Q: The target is the transposase IS110-like N-terminal domain-containing protein from Anaerococcus hydrogenalis.

Target sequence: MISIGIDVSKSKSTVAALGFGKELIFKPFNIYHVKNDVNRLIGKIKSLDEDVKIIMEATEIYHIPILISLVNEGFFVSVINPIKNKRFCQALKF

Starting minibinder: PESIEEVARRLPDRMEPEDLLEVILRKAREIDPDYARRISERRLLPLLEEMEERGFTARNQYLIVVQAVRAGAEGGEDPERVIREILKAVRAQ

Here is the predicted structure of the unmutated complex.
Amino acid sequence: MISIGIDVSKSKSTVAALGFGKELIFKPFNIYHVKNDVNRLIGKIKSLDEDVKIIMEATEIYHIPILISLVNEGFFVSVINPIKNKRFCQALKF
Amino acid sequence: PESIEEVARRLPDRMEPEDLLEVILRKAREIDPDYARRISERRLLPLLEEMEERGFTARNQYLIVVQAVRAGAEGGEDPERVIREILKAVRAQ
């Protein structure tokens, strides 16, 4: 199972992916909150051809359009607030 | 207590919006009871009805709303604002 972390900000998000052994699956990258970038992210996740767990970190409401798109594609998404879970946010920087 | 994912897995594709509303509110109360009391059922029920009309399964309606409410509760967001942003995003699909 691959763990995908999405650190959401107002206009863009940083995406990282860790394998079961905590190895980086790909170099972390940014997306803007627009259809083309979200569709590209979906395509990239599907290309892994493995089960994924998606964790989104958001402090406001800017994640909601991305959440809807991912859920509609059949992904399970967990949304957490990094202010209450500061140690968890640090795990995504691997 | 059941996780958000465990509840979602046992939901059928279709539910009466009022039954789904109670499932959502029950999970919201488990997450943050003070925040859940501030959620307007009057505002949430029409949202669920519109999501159903747009083809969202009950499972996906639950997942979207509960995860947005969880993030809103943890971030101190007004529940009415969370509901409005979900509706806006649903309509933009």

A: Every structure and every effect on binding here is a model's prediction, not a measurement.

Q: The first trial swaps glutamine 67 to methionine and arginine 70 to leucine, in the binder's fifth helix. What happens?

A: Computed binding goes down sharply. Originally, Gln67 hydrogen-bonds to the target backbone at Val77 and Val79, and Arg70 to target Ser78 and the Val79 backbone. Neither nonpolar replacement can do that, which may be why the variant cannot be placed reliably. The starting design remains the incumbent, the best so far.

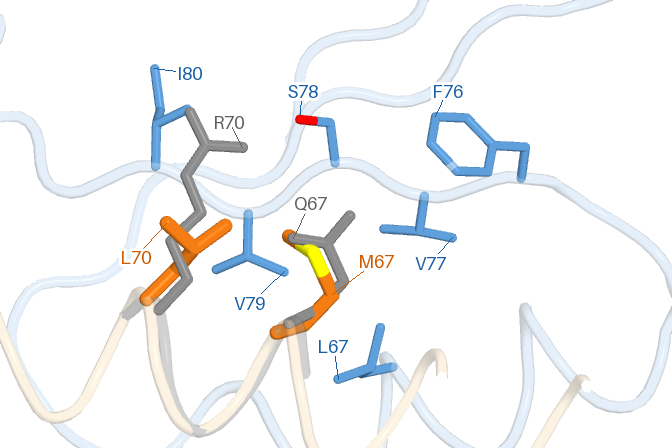
Glutamine 67 to methionine and arginine 70 to leucine, overlaid on the earlier pose near target Val77, Ser78 and Val79, with old side chains gray, new ones orange and target residues blue. Only one of the repeated predictions is pictured each time, with dashes for its possible hydrogen bonds; a bond that most other predictions lack is treated as absent in the text.

Q: What about glutamate 74 to aspartate, with glutamate 85 to arginine in helix six?

A: Predicted affinity is lower. Glu74 hydrogen-bonds to target Asn81 and touches Lys84, whereas the shorter Asp74 holds no lasting contact and the binder sits differently. Arg85 still meets target Ile61.

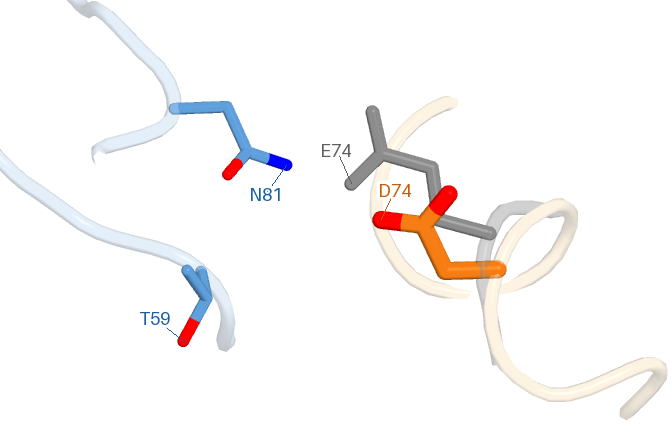
Glutamate 74 to aspartate near target Thr59 and Asn81, with the old binder overlaid on the new pose.

Q: And glutamine 67 to glutamate, with glutamate 74 to glutamine?

A: Computed binding is essentially unchanged. Glu67 stays against target Leu67 and Val79 without the backbone hydrogen bonds, and Gln74 only grazes target Asn81. A new contact between binder Arg9 and target Phe76 may partly compensate.

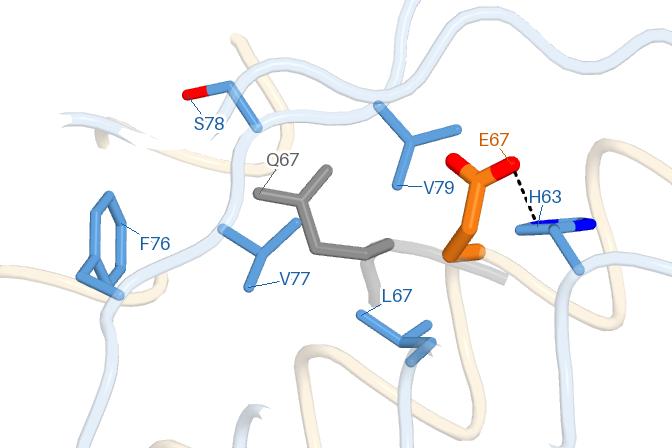
Glutamine 67 to glutamate near target Leu67, Val77 and Val79.

Q: How do asparagine 60 to leucine, in helix five, and glutamate 85 to tyrosine fare?

A: They are computed to be strongly unfavorable. The original residues rest on target Val71 and Ile61, respectively. The variant has no dependable pose, so contacts cannot explain the loss.

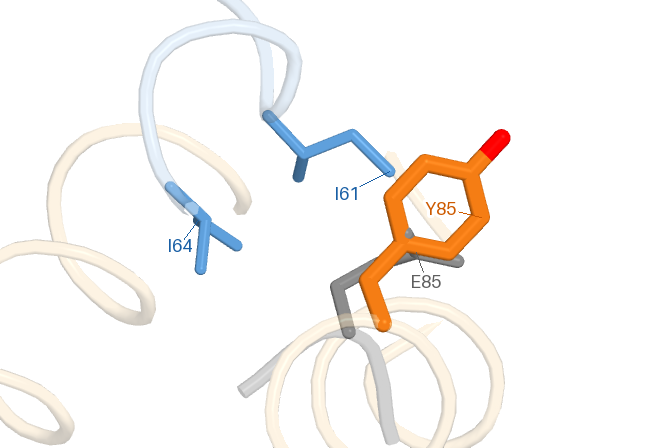
Glutamate 85 to tyrosine near target Ile61 and Ile64.

Q: What follows from arginine 70 to phenylalanine and alanine 71 to leucine?

A: Predicted affinity is much lower, and the binder's placement becomes uncertain. Phenylalanine cannot supply arginine's hydrogen bonds, and leucine may fit poorly where alanine meets target Val79.

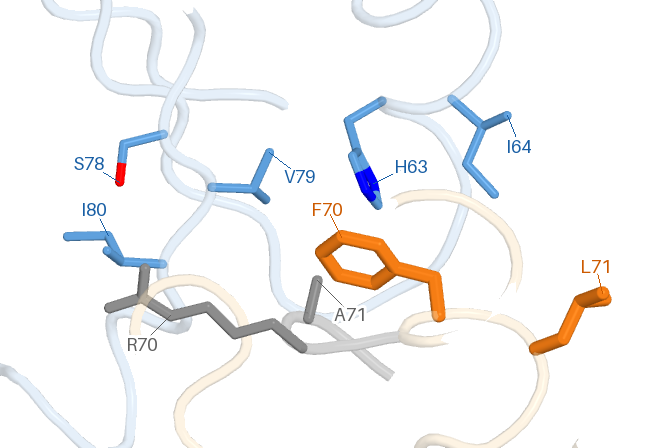
Arginine 70 to phenylalanine and alanine 71 to leucine, overlaid on the earlier pose near target Ser78 and Val79.

Q: Next is phenylalanine 56 to glutamine, in a loop, with glutamine 67 to leucine.

A: Computed binding holds about level. Gln56 gives up the ring's contacts with target Ile68 and Asn72, while Leu67 lies against target Ile64 and Leu67 in a different pose. Nonpolar packing may offset the lost hydrogen bonds.

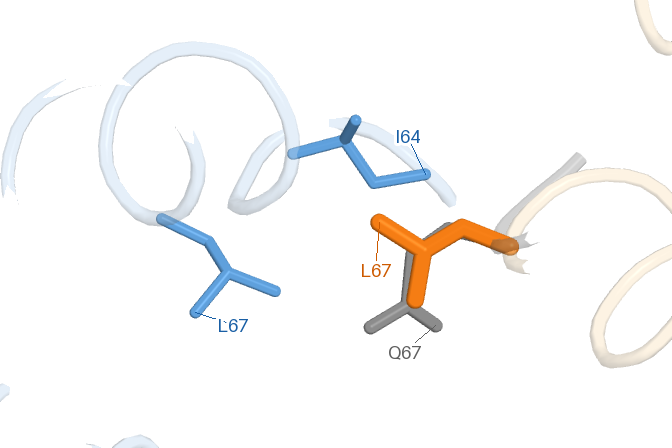
Glutamine 67 to leucine near target Ile64 and Leu67, with the old binder overlaid on the new pose.

Q: What of alanine 68 to glycine and glutamate 85 to glutamine?

A: Computed binding goes down. Gln85 keeps touching target Ile61, but Gly68 lacks the methyl group that rests on target Ile64, and binder residues 67 and 70 let go of target Ser78. Glycine may also loosen helix five.

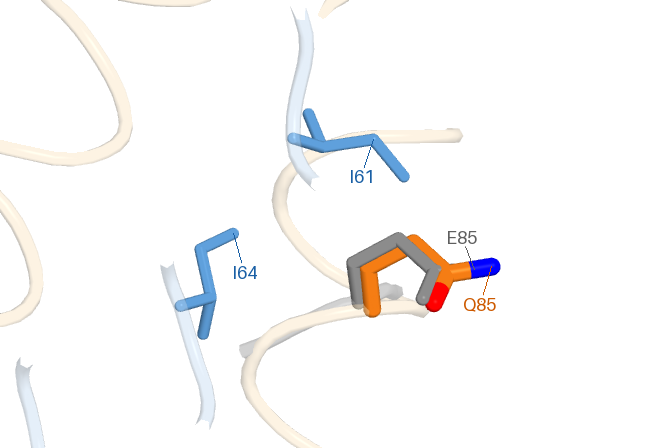
Glutamate 85 to glutamine near target Ile61 and Ile64.

Q: And glycine 75 to tyrosine in helix five, with glutamine 93 to threonine at the tail?

A: The pair is computed to be unfavorable. Tyr75 gains contact with target Thr59 and Glu60, but Thr93 scarcely reaches target Ile68, where glutamine rests. Hydrogen bonds to target Ser78 and Asn81 also disappear, so the losses may outweigh the added packing.

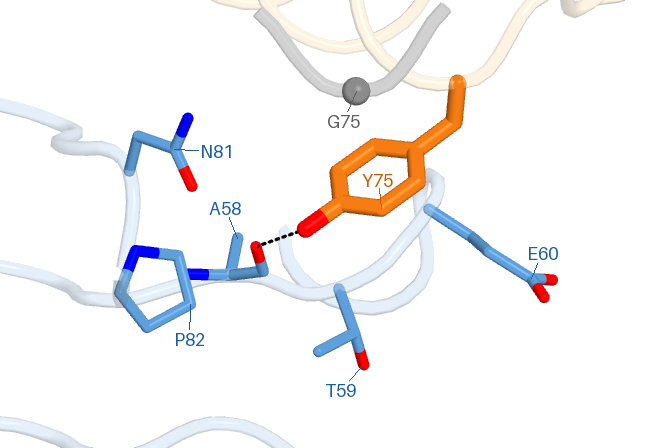
Glycine 75 to tyrosine near target Thr59 and Glu60.

Q: How about lysine 27 to methionine, in helix two, with glutamate 74 to glutamine?

A: Predicted affinity is higher, making this the incumbent. The contacts do not explain why: position 27 has no stable contact with the target either way, and Gln74 touches target Asn81 without glutamate's hydrogen bonds in this comparison.

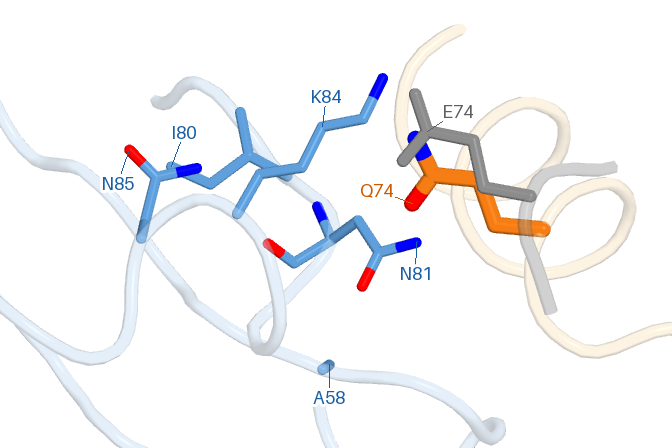
Glutamate 74 to glutamine near target Asn81 and Lys84.

Q: On that design, what do alanine 28 to valine and alanine 71 to histidine do?

A: Computed binding goes down. Position 28, in helix two, stays off the interface. Ala71 only brushes the target here, while His71 presses on target Glu60 and Ile61. The binder shifts, trading contacts elsewhere and losing those of its Phe56 with target Asn72 and its Asn60 with target Val71.

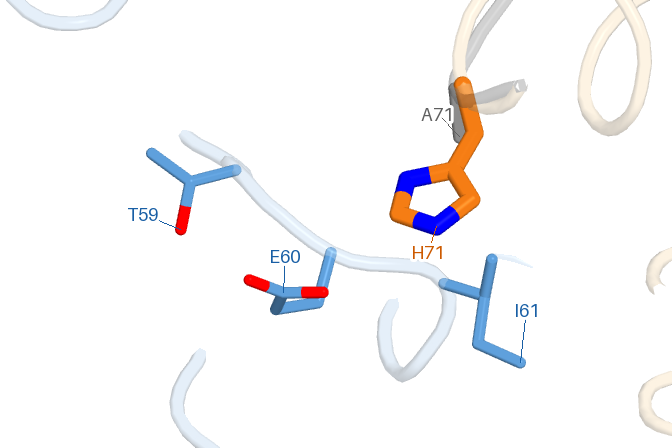
Alanine 71 to histidine near target Glu60 and Ile61, with the old binder overlaid on the new pose.

Q: What does leucine 63 to histidine, in helix five, do alone?

A: It is computed to be favorable and is carried forward. Binder His63 keeps leucine's contact with target Phe76, adds Val71 and hydrogen-bonds to the Val77 backbone. A ring that both packs and bonds plausibly suits this junction of nonpolar side chains and exposed strand. Binder Arg81 also gains a salt bridge with target Glu60.

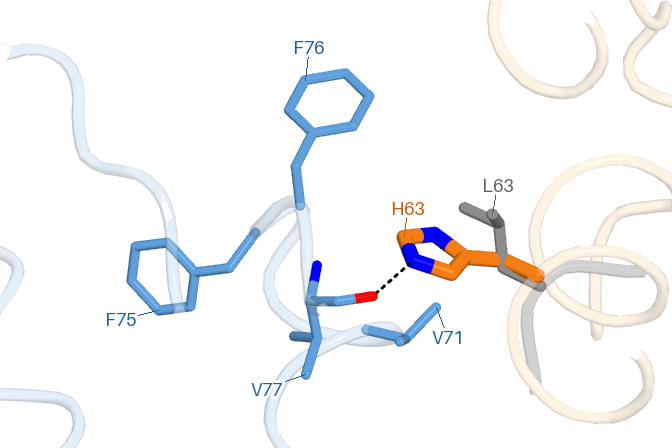
Leucine 63 to histidine near target Val71, Phe76 and Val77.

Q: And glutamine 67 to tryptophan?

A: Predicted affinity is far lower. Trp67 still touches target Leu67 and Val79 but loses glutamine's backbone hydrogen bonds, and binder His63 and Arg70 lose theirs too. Since glutamate and leucine are tolerated in earlier pairs, the likely problem is bulk that disturbs the neighbors.

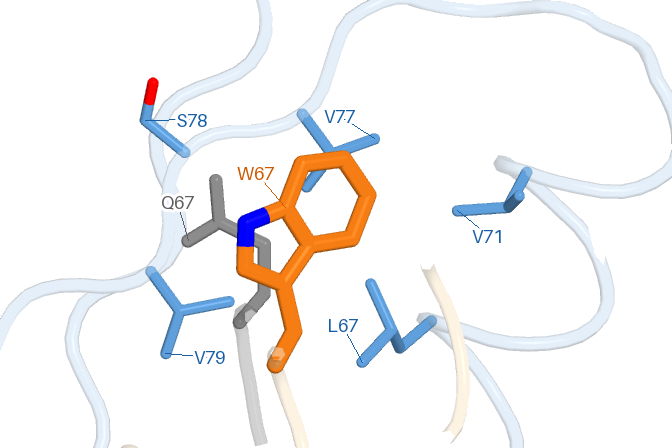
Glutamine 67 to tryptophan near target Leu67, Val77 and Val79.

Q: What comes of isoleucine 64 to tyrosine with glutamine 74 to histidine?

A: Computed binding goes down steeply, and no trustworthy pose emerges. In the incumbent, binder Ile64 nestles against target Ile68 and Val71, while Gln74 engages target Asn81. Rings might fit either spot badly, but the trial cannot separate them.

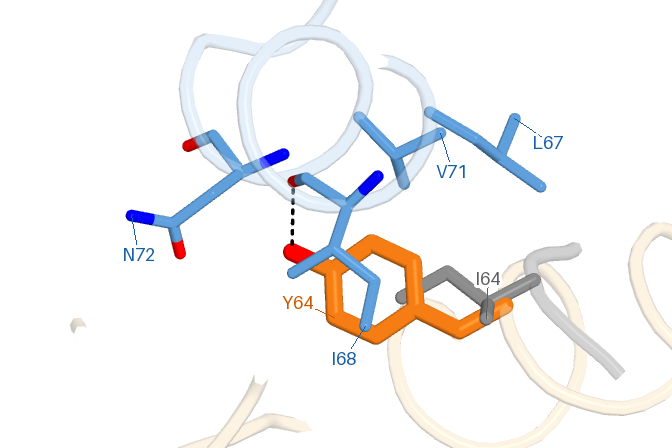
Isoleucine 64 to tyrosine near target Ile68 and Val71.

Q: How about alanine 71 to methionine, with isoleucine 86 to methionine in helix six?

A: Together they are computed to be highly unfavorable. Met71 reaches beyond target Val79 to Ala58, Thr59, Glu60, His63 and Asn81, and Met86 stays on target Ile64. The contacts offer no clear cause, and touching more of the target evidently guarantees nothing.

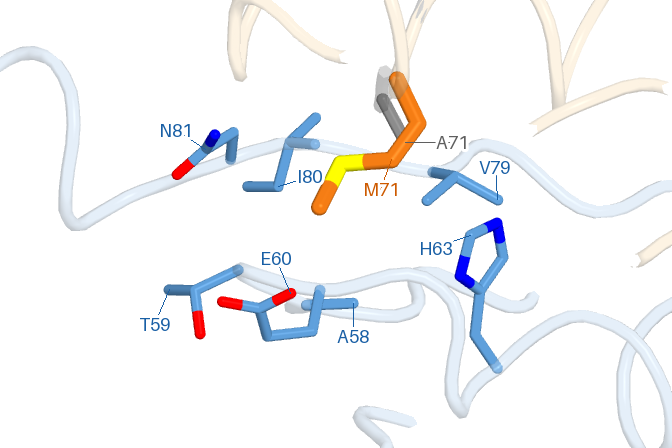
Alanine 71 to methionine near target Ala58, His63 and Val79.

Q: What about glutamine 67 to glutamate, now with glutamine 74 to glutamate?

A: Predicted affinity is about the same, so the incumbent stays. Glu67 keeps the hydrogen bond to target Val79 but loses the one to Val77, as expected of a carboxylate, which accepts bonds but cannot donate them. Glu74 adds a bond from its own backbone to target Asn81.

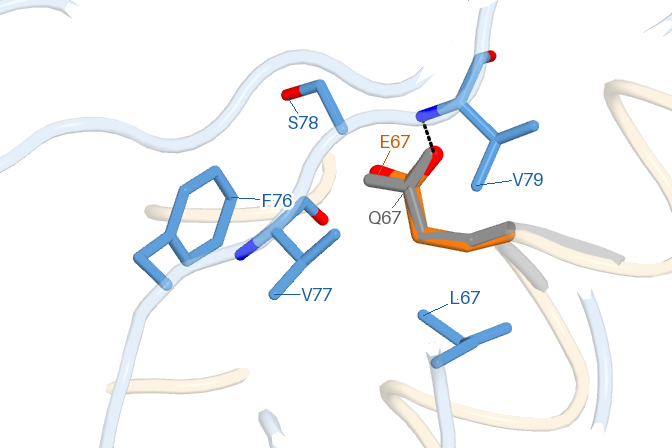
Glutamine 67 to glutamate near target Val77, Ser78 and Val79.

Q: And arginine 70 to lysine with alanine 71 to histidine?

A: Computed binding goes up, and both swaps join the incumbent. Lys70 keeps the bond to the target's Val79 backbone and adds one to Ser78. His71 bonds to the target's Ala58 backbone and settles among its His63, Val79, Ile80 and Asn81, though binder Arg81 loses its salt bridge. Histidine sits differently here than alongside binder Val28, so its effect may depend on its neighbors.

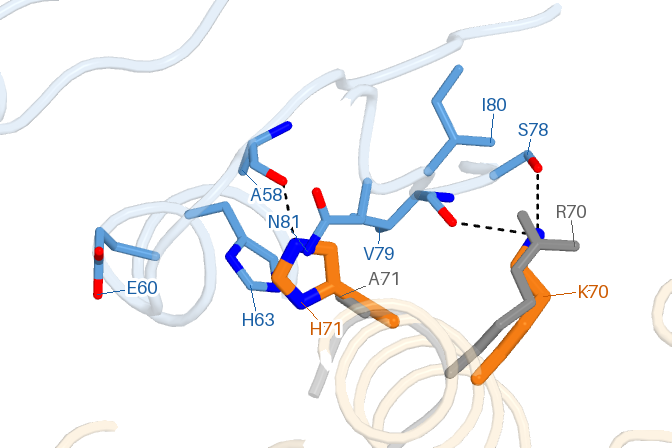
Alanine 71 to histidine and arginine 70 to lysine near target Ala58, Ser78 and Val79.

Q: What happens with glutamine 67 to glutamate and, in a loop, glutamate 77 to isoleucine?

A: Predicted affinity is higher, and this becomes the incumbent. Glu67 holds target Ser78 and Val79 but releases Leu67 and Val77. Unlike Glu77, Ile77 rests on target Ile61, and binder Arg81 regains its salt bridge with target Glu60. Removing a negative charge near Glu60 could help, though neither swap is tested alone.

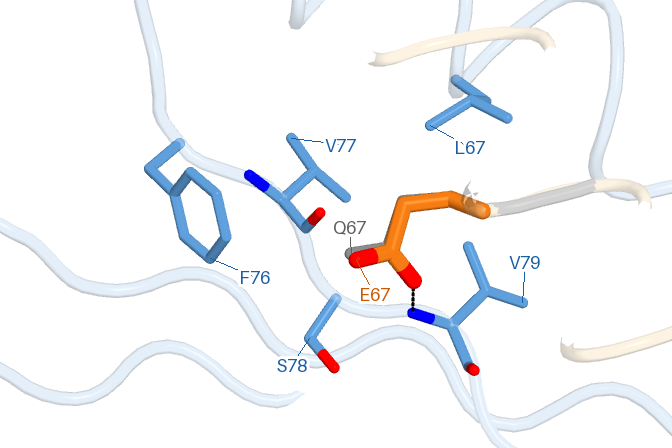
Glutamine 67 to glutamate near target Leu67, Ser78 and Val79.

Q: What does histidine 71 to serine do?

A: Computed binding hardly moves, and histidine stays. Ser71 gives up most of the ring's contacts but still touches target Val79 and hydrogen-bonds to target His63. Binder Ala68 and Gln74 gain contacts with target Ile64 and Asn81, respectively, perhaps making up the difference.

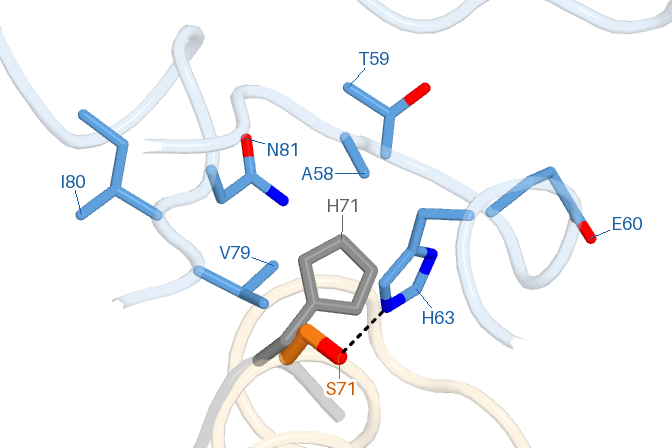
Histidine 71 to serine near target Ala58, His63 and Val79.

Q: And asparagine 60 to tyrosine with isoleucine 64 to valine?

A: Predicted affinity is much lower. Tyr60 extends from target Val71 to Asn72 and Gly74, while Val64 retains target Ile68 and Val71. Crowding by tyrosine or looser packing by valine is possible, but the contacts do not settle it.

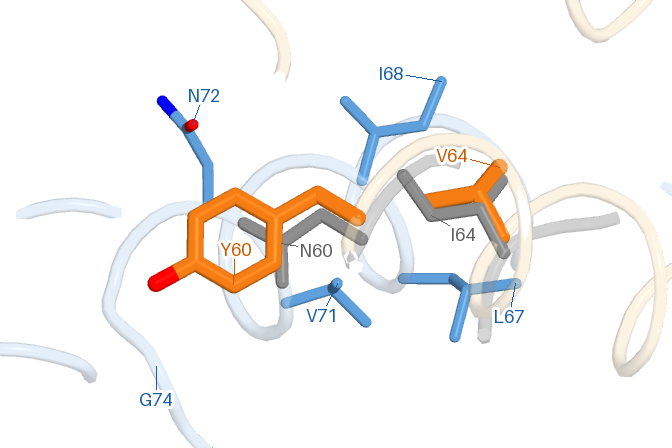
Isoleucine 64 to valine and asparagine 60 to tyrosine near target Ile68, Val71 and Asn72.

Q: Which design is best overall?

A: The incumbent carrying Met27, His63, Glu67, Lys70, His71, Gln74 and Ile77, whose predicted affinity is far higher than the starting design's.

Its sequence: PESIEEVARRLPDRMEPEDLLEVILRMAREIDPDYARRISERRLLPLLEEMEERGFTARNQYHIVVEAVKHGAQGGIDPERVIREILKAVRAQ

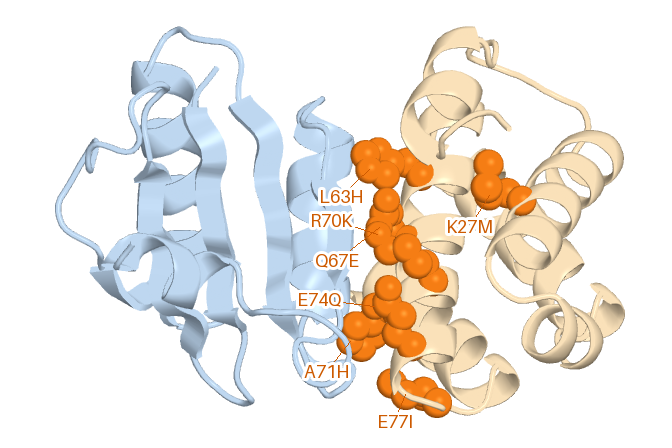
The whole final complex, with the target pale blue, the binder pale orange and side chains that differ from the start as orange spheres.

Q: What does this target want from a binder?

A: The predictions favor a helix that offers hydrogen bonds to the target strand from Val77 to Val79. On the binder, that means histidine at 63, the only improvement isolated as a single swap, glutamine or glutamate at 67, and a long donor such as lysine or arginine at 70. Histidine and serine serve about equally at 71 in the best design, and glutamine or glutamate at 74 reaches target Asn81.

Around those bonds, the favored design keeps nonpolar packing. Binder Phe56 and Ile64 cover the target helix around Ile68, while binder Ile77, Ile86 and Ala89 meet target Ile61, Ile64 and Pro65, respectively. Binder Arg81 supplies a positive charge opposite target Glu60.

The clearest thing to avoid is tryptophan at binder position 67. With less certainty, because the swaps come in pairs, the predictions also disfavor nonpolar residues at 70, leucine or methionine at 71, leucine or tyrosine at 60, tyrosine or valine at 64, glycine at 68, and aspartate or histidine at 74.